Reshaping a nanobody against a dinitrogenase iron-molybdenum cofactor protein

The starting design is a 118-residue nanobody that sits across a helix and a strand of its target, the dinitrogenase iron-molybdenum cofactor protein from a Candidatus Bathyarchaeota archaeon. The structures and binding outcomes here are all predictions, with no affinity measurements behind them.

Target: MPSNFCLILHAQSHGRDTLNRKKFRIAVATNEKKELEDNVSEVFGRANTFTIVQIEDGEIQGVKLIENPAATYIHGAGPIVVKELVDLKIDLIIAPQFGPGASTILEQHGVTMIKAEAGTKVREAIQDALTHVHNRS

Starting nanobody: EVQLVESGGGLVQPGGSLRLSCTASGMDIILRRMGWYRQAPGNQRELAATINILGSPKYADSVKGRFTISRDKNTVYLQMNSLKPEDTAVYYCHLGVYPPNGPNPEYWGQGTQVTVSS

Folding the sequences together gives this model.
Amino acid sequence: MPSNFCLILHAQSHGRDTLNRKKFRIAVATNEKKELEDNVSEVFGRANTFTIVQIEDGEIQGVKLIENPAATYIHGAGPIVVKELVDLKIDLIIAPQFGPGASTILEQHGVTMIKAEAGTKVREAIQDALTHVHNRS
Amino acid sequence: EVQLVESGGGLVQPGGSLRLSCTASGMDIILRRMGWYRQAPGNQRELAATINILGSPKYADSVKGRFTISRDKNTVYLQMNSLKPEDTAVYYCHLGVYPPNGPNPEYWGQGTQVTVSS
Repeated sequence: MPSNFCLILHAQSHGRDTLNRKKFRIAVATNEKKELEDNVSEVFGRANTFTIVQIEDGEIQGVKLIENPAATYIHGAGPIVVKELVDLKIDLIIAPQFGPGASTILEQHGVTMIKAEAGTKVREAIQDALTHVHNRS
Repeated sequence: EVQLVESGGGLVQPGGSLRLSCTASGMDIILRRMGWYRQAPGNQRELAATINILGSPKYADSVKGRFTISRDKNTVYLQMNSLKPEDTAVYYCHLGVYPPNGPNPEYWGQGTQVTVSS
């Protein structure tokens, strides 16, 4: 499995606390409107969509799609996306990278950032993140 | 065509061990709850073990401490230690309903016989 880059978890201790909760939300920066069958975007702030997954008691309870209003911005997309994710009460965000401004705000709101290689299947990126964090506890 | 193929069953003496495997074809088991059920002659099919999408297992009281469920990307396993005659049954791999929005049904394997006797 060539997913060692997907398993580089520099997540703060928030990730473990989140997975211990009965309910939490994951956002994945995605390319299209294919939800769990989509791929991780090449970028975070200008990703075309975000796929939101609700987890309850170790099971998926909901999946929805959000089109990114900032996808076409030349500047300032990161802060807009971060505001949106915080307002949606996202606990974990999966993307290929995070800018320093976005990282600071996400950390301040307790959002765990997990890197996954662009082009990775969303389902695999989520499973890898959940399995790795869970097994470390 | 979706198929779950079990293997690893057989005849073993009390106290012995077996390792069951279940491999999916035609789809993957990513983000799916998986399980092992068993059915002895004359009985209803009963849960032995499940593993959720976080990798957390649950076990029937009758097998707790002796059986271990685990999974990788496309295979789910059941390590059965300290086998007893009461464990004799056909063991079925189970792929749980895929929520949400998707009406992906549950799937069952064909079953693999485990016989524990002297």

Numbering runs sequentially along each chain, without an antibody scheme. The binder's CDR1 lies against the target helix around Arg123 and Gln127, CDR2 meets the target's Gly58, and CDR3 reaches the strand from Ile60 to Val63. Each step substitutes binder residues in the template, the best design so far.

The first step is Ile30Ser/Leu54Phe/Ser56Ile. Ile30 rests on the target's Arg123, Glu124 and Gln127, Leu54 rests on its Gly58 and Leu130, and Ser56 grazes its His134. The trio is predicted to make binding far worse. No reliable pose emerges, so the cause is unclear.

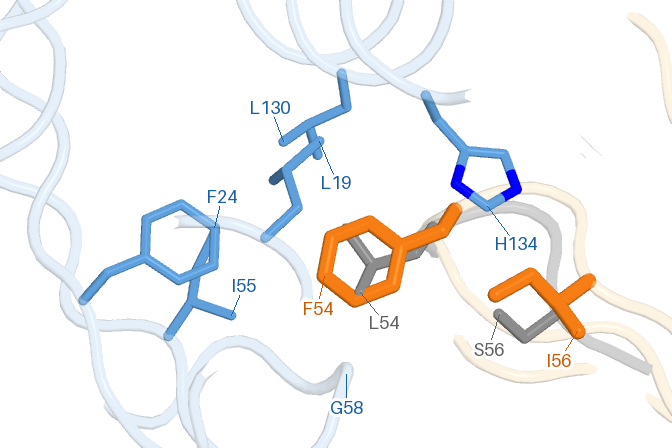
Leu54Phe and Ser56Ile near target Gly58, Leu130 and His134, with old side chains gray, new ones orange and target residues blue. Dashes in these pictures mark polar contacts in a single prediction; some don't hold up in repeat predictions, and the text doesn't count them.

Next comes Gly55Leu/Pro99Tyr. Gly55 has no lasting contact, and Pro99 only brushes target Ile60. This variant is predicted to bind better and becomes the template. Leu55 lightly touches target Gln127 and Thr131, while Tyr99 finds no steady partner. The gain may be indirect, since binder Ile30 adds a backbone hydrogen bond to target Arg123 and binder Ile53 now meets target Ile55.

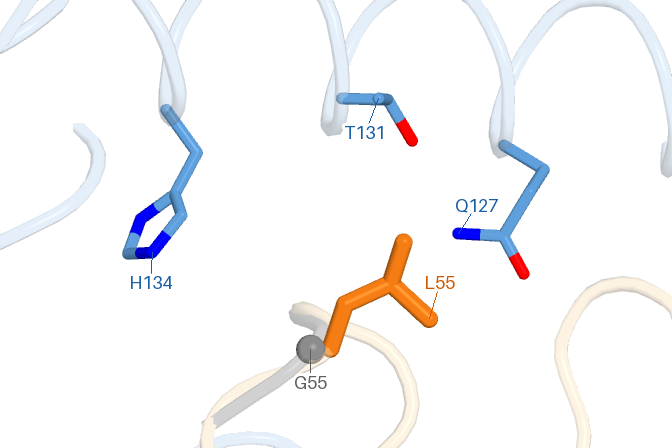
Gly55Leu beside target Gln127, Thr131 and His134.

Ile53Leu/Leu54Gly/Ser56Met concentrates on CDR2. Ile53 lies against target Ile55 and Gly58 through Ile60, with backbone hydrogen bonds to Gly58 and Gln127; Leu54 and Ser56 sit as before. The modelled hold loosens greatly, leaving no dependable pose. Glycine may strip away useful packing, though any of the three could be responsible.

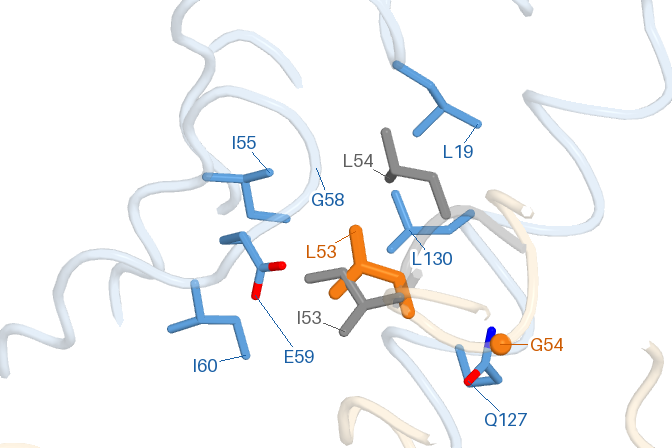
Ile53Leu and Leu54Gly near target Gly58, Ile60 and Leu130.

In Leu31Gln/Leu54Gln/Tyr98Phe, Leu31 starts out nestled among target Ile60, Arg123, Ile126 and Gln127. Leu54 covers target Gly58 and Leu130, and Tyr98 now lies along the target strand. The predicted interface is far worse than the template's, with no trustworthy pose. A polar amide at 31 plausibly suits its partly hydrophobic pocket poorly.

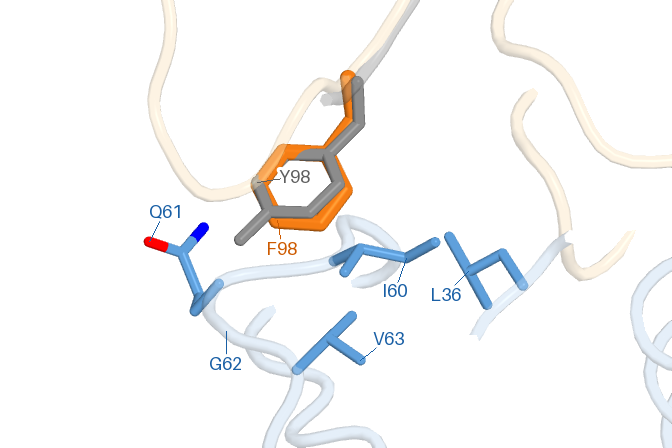
Tyr98Phe laid onto the template's pose, near target Leu36 and Ile60 through Val63.

Arg33Glu/Ile53Tyr replaces an arginine that forms a salt bridge with target Glu59 and the isoleucine tucked against target Ile60. The pair makes predicted binding far worse, and the binder has no convincing placement. Glutamate would face a like charge, and tyrosine may be too bulky.

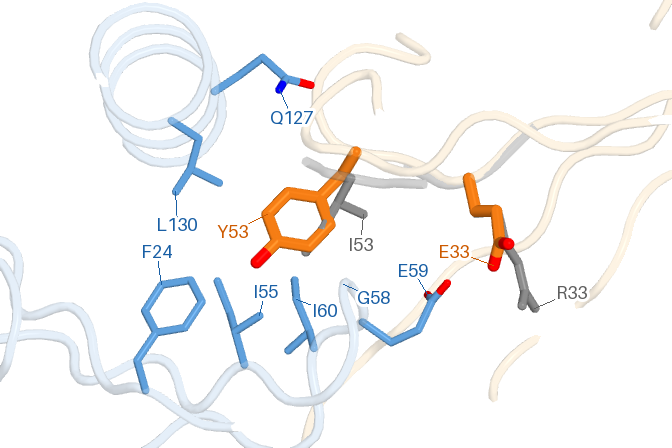
Ile53Tyr and Arg33Glu laid onto the template's pose, near target Gly58, Glu59 and Ile60.

Met34Ala/Leu54Gln/Val97Pro changes two residues without steady target contacts, plus the leucine on target Gly58 and Leu130. Here the prediction is better binding, and all three carry forward. Gln54 keeps that packing and hydrogen bonds to the target backbone at Leu19 and Gly58, which leucine's side chain cannot do. Binder Asn52 and Tyr98 gain hydrogen bonds to target Asp57 and Arg123, while Ala34 and Pro97 stay off the target. Gln54 may contribute, and its earlier poor showing probably reflects its companions.

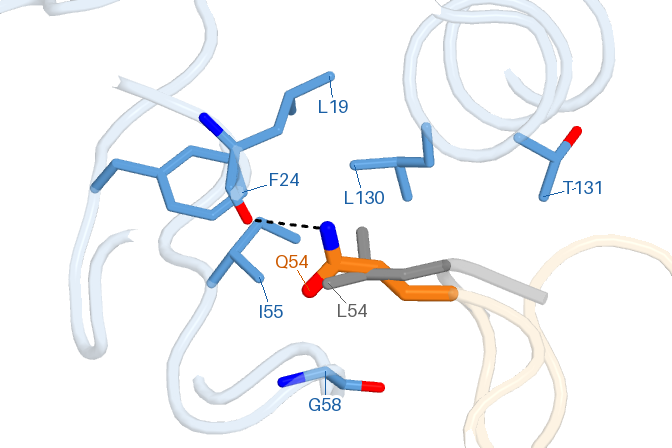
Leu54Gln among target Leu19, Gly58 and Leu130.

Asp28Gly/Ile30Leu/Arg33Leu alters CDR1, where Asp28 pairs with target Arg123, Ile30 leans on the helix and Arg33 pairs with target Glu59. The computed grip weakens sharply. Gly28 hardly reaches Arg123, Leu30 loses touch with it, and Leu33 meets Glu59 without a charge to offer. Losing two salt bridges is the likeliest explanation.

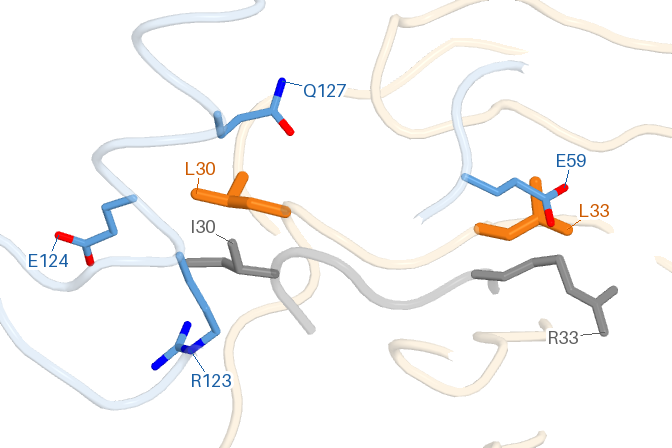
Ile30Leu and Arg33Leu near target Glu59, Arg123, Glu124 and Gln127.

The next step is Leu31Phe/Gln54Met/Tyr99Phe. Leu31 fills its pocket, Gln54 bonds to the target backbone, and Tyr99 has by now settled across target Leu36 and Ile60 through Val63. The interface is expected to be far worse than the template's, and no clear pose results. Phenylalanine may crowd the pocket, and methionine cannot replace the amide's hydrogen bonds.

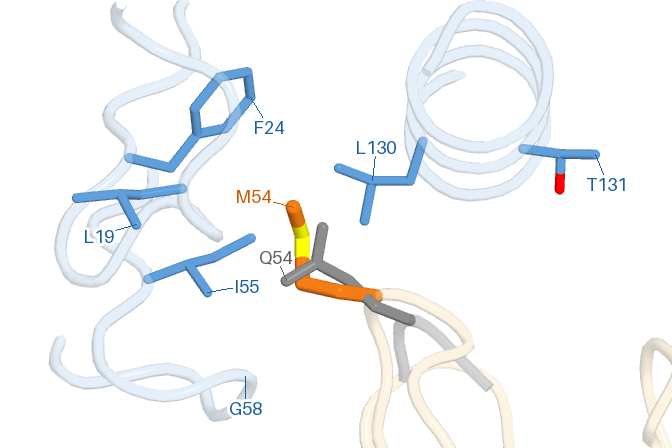
Gln54Met near target Leu19, Gly58 and Leu130.

Ile53Leu/Gly96Pro changes the isoleucine on target Gly58, Glu59, Ile60 and Leu130, along with a glycine that has no steady contact. Together they improve predicted binding, giving a new template. Leu53 keeps the same partners and Pro96 stays off the target. Binder Asp28 adds a salt bridge to target Lys121, and framework Lys73 regains one it had at the start with target Glu124, although binder Tyr98 loses its hydrogen bond. Proline may stiffen CDR3 helpfully, but its effect is not isolated.

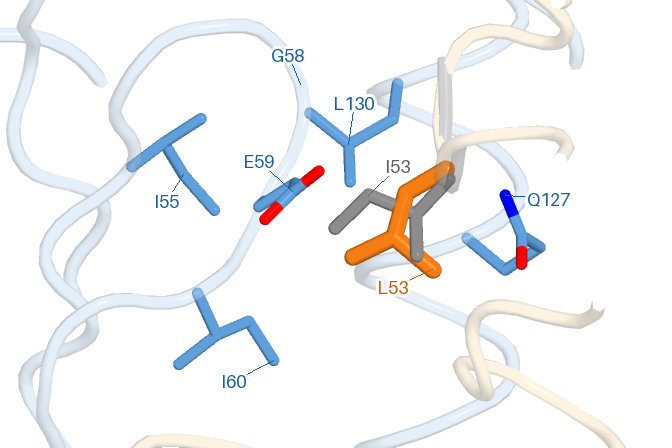
Ile53Leu against target Gly58, Glu59, Ile60 and Leu130.

Leu55Gly/Tyr98Leu replaces a leucine now resting on target Thr131 and a tyrosine on target Leu36 and Arg123. This variant is predicted to bind worse. Gly55 loses steady contact, and Leu98 keeps Leu36 but trades Arg123 for Ile60. The smaller side chains probably cover less of the surface.

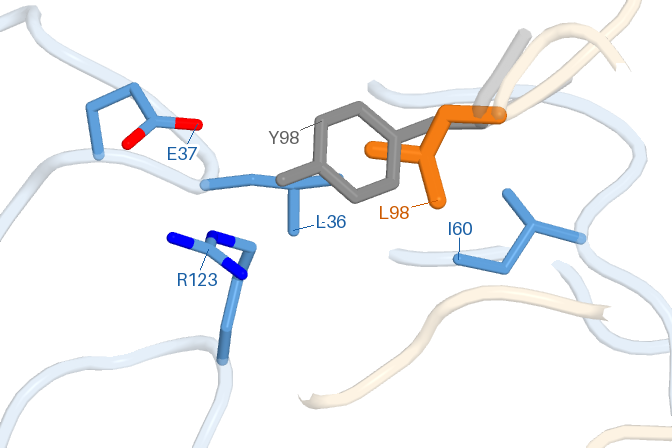
Tyr98Leu near target Leu36, Ile60 and Arg123.

Leu53Ile/Asn104Pro restores isoleucine beside target Ile60 and Leu130 and replaces an asparagine that skims target Glu37. The predicted hold becomes much looser. Ile53 makes the same contacts as leucine, and Pro104 makes no steady ones. Binder Tyr99 slips off target Ile60 and Val63, and binder Leu31 loses its backbone hydrogen bond to target Gln127. Since isoleucine served in earlier templates, a proline-distorted CDR3 is a reasonable suspect.

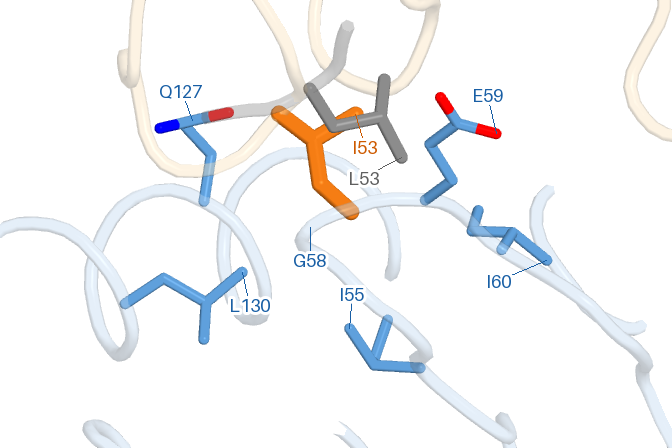
Leu53Ile against target Gly58, Ile60 and Leu130.

In Asp28Tyr/Tyr98Phe, the outgoing aspartate bridges target Lys121 and Arg123, and the tyrosine touches target Leu36 and Arg123. The computed interface falls far below the template's, without a credible pose. The lost negative charge is a likely cause, though Phe98 has never been tested alone.

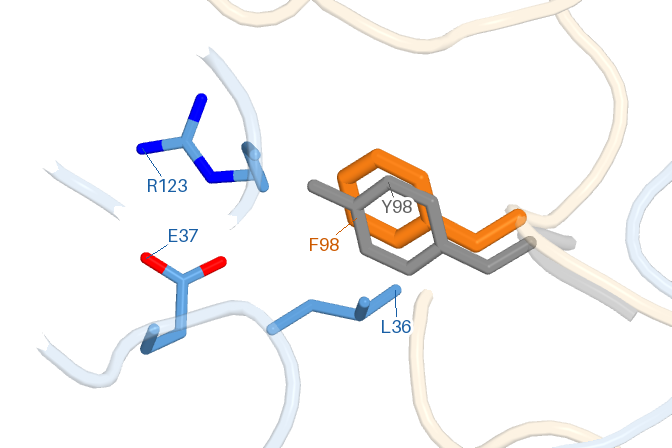
Tyr98Phe near target Leu36, Glu37 and Arg123.

Arg33Ser/Leu55Glu changes the binder's partners for target Glu59 and Thr131. These substitutions make modelled binding far worse, and the pose is uncertain. Serine is too short and uncharged to replace the salt bridge, which may explain much of the drop.

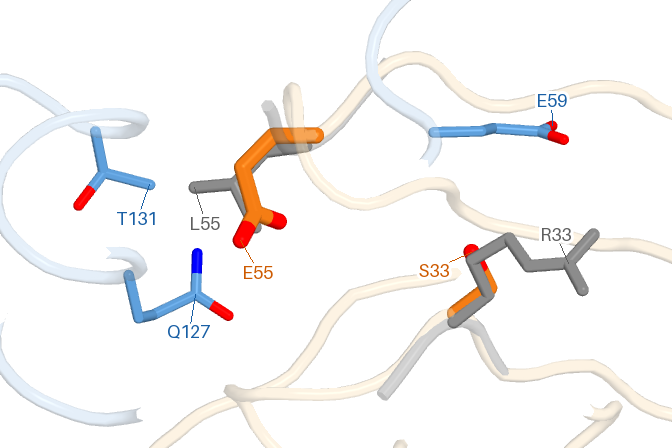
Arg33Ser and Leu55Glu laid onto the template's pose, near target Glu59, Gln127 and Thr131.

Asp28Ala/Arg33Met/Leu55Val replaces both charged CDR1 contacts, to target Lys121, Arg123 and Glu59, and the leucine on target Thr131. The variant is predicted to bind far worse, with no settled placement. Methionine has much of arginine's reach but no charge, again suggesting that the ion pairs matter.

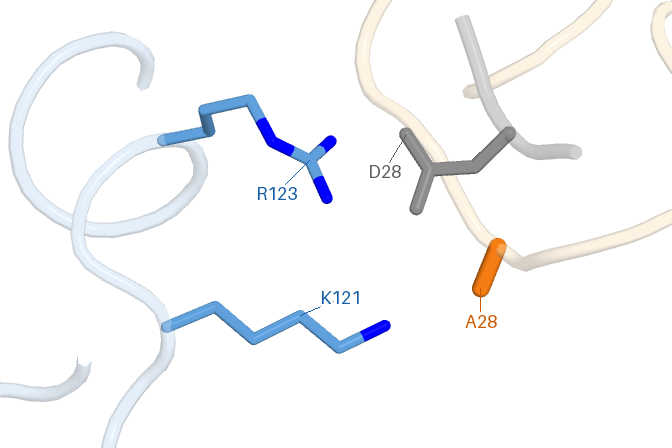
Asp28Ala laid onto the template's pose, beside target Lys121 and Arg123.

Arg33Tyr/Asn52Ile changes the arginine paired with target Glu59 and an asparagine that touches target Gly58 and bonds to the backbone of target Asp57. The expected grip weakens greatly, and no pose is well supported. Neither replacement can reproduce the original polar interaction, a plausible reason for the loss.

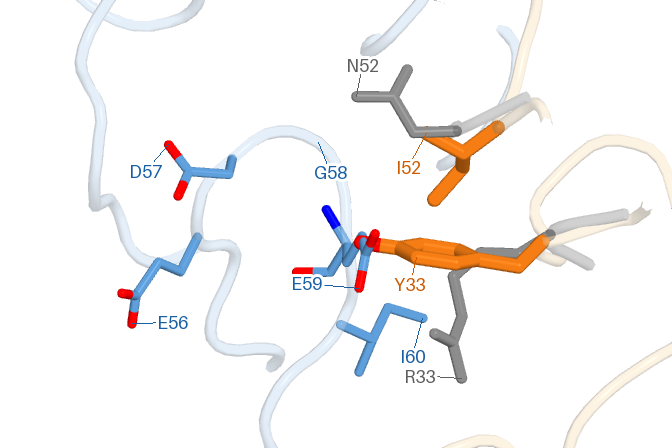
Arg33Tyr and Asn52Ile laid onto the template's pose, near target Asp57, Gly58 and Glu59.

The best design overall carries Met34Ala/Ile53Leu/Leu54Gln/Gly55Leu/Gly96Pro/Val97Pro/Pro99Tyr. It is predicted to bind far better than the starting nanobody, and its interface is modelled with confidence.

Final nanobody: EVQLVESGGGLVQPGGSLRLSCTASGMDIILRRAGWYRQAPGNQRELAATINLQLSPKYADSVKGRFTISRDKNTVYLQMNSLKPEDTAVYYCHLPPYYPNGPNPEYWGQGTQVTVSS

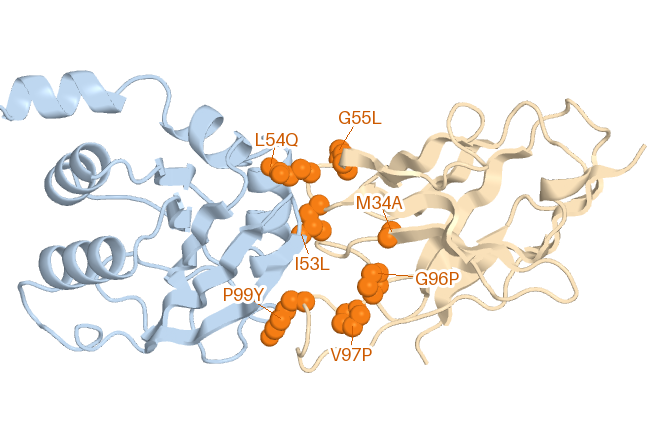
The final complex, with the target pale blue, the binder pale orange and side chains that differ from the start as orange spheres.

Because substitutions always came in groups, the lessons for individual positions are inferences. The predictions favor complementary charges: binder Asp28 against target Lys121 and Arg123, Arg33 against target Glu59, and Lys73 against target Glu124. They favor medium-sized aliphatic side chains at binder positions 30, 31 and 53, covering the target helix and Ile60, with Leu55 reaching target Thr131. Amides at binder positions 52 and 54 suit the target's accessible backbone at Asp57 and Leu19. In CDR3, the predictions favor tyrosines at 98 and 99 over target Leu36, Arg123 and the strand, with prolines at 96 and 97 perhaps shaping the loop.

The clearest thing to avoid is losing the binder's charge at 28 or 33, since every such variant is predicted to bind far worse. On thinner evidence, the predictions also argue against aromatic rings at 31 and 53, a polar side chain at 31, shrinking 55 or 98, and proline at 104.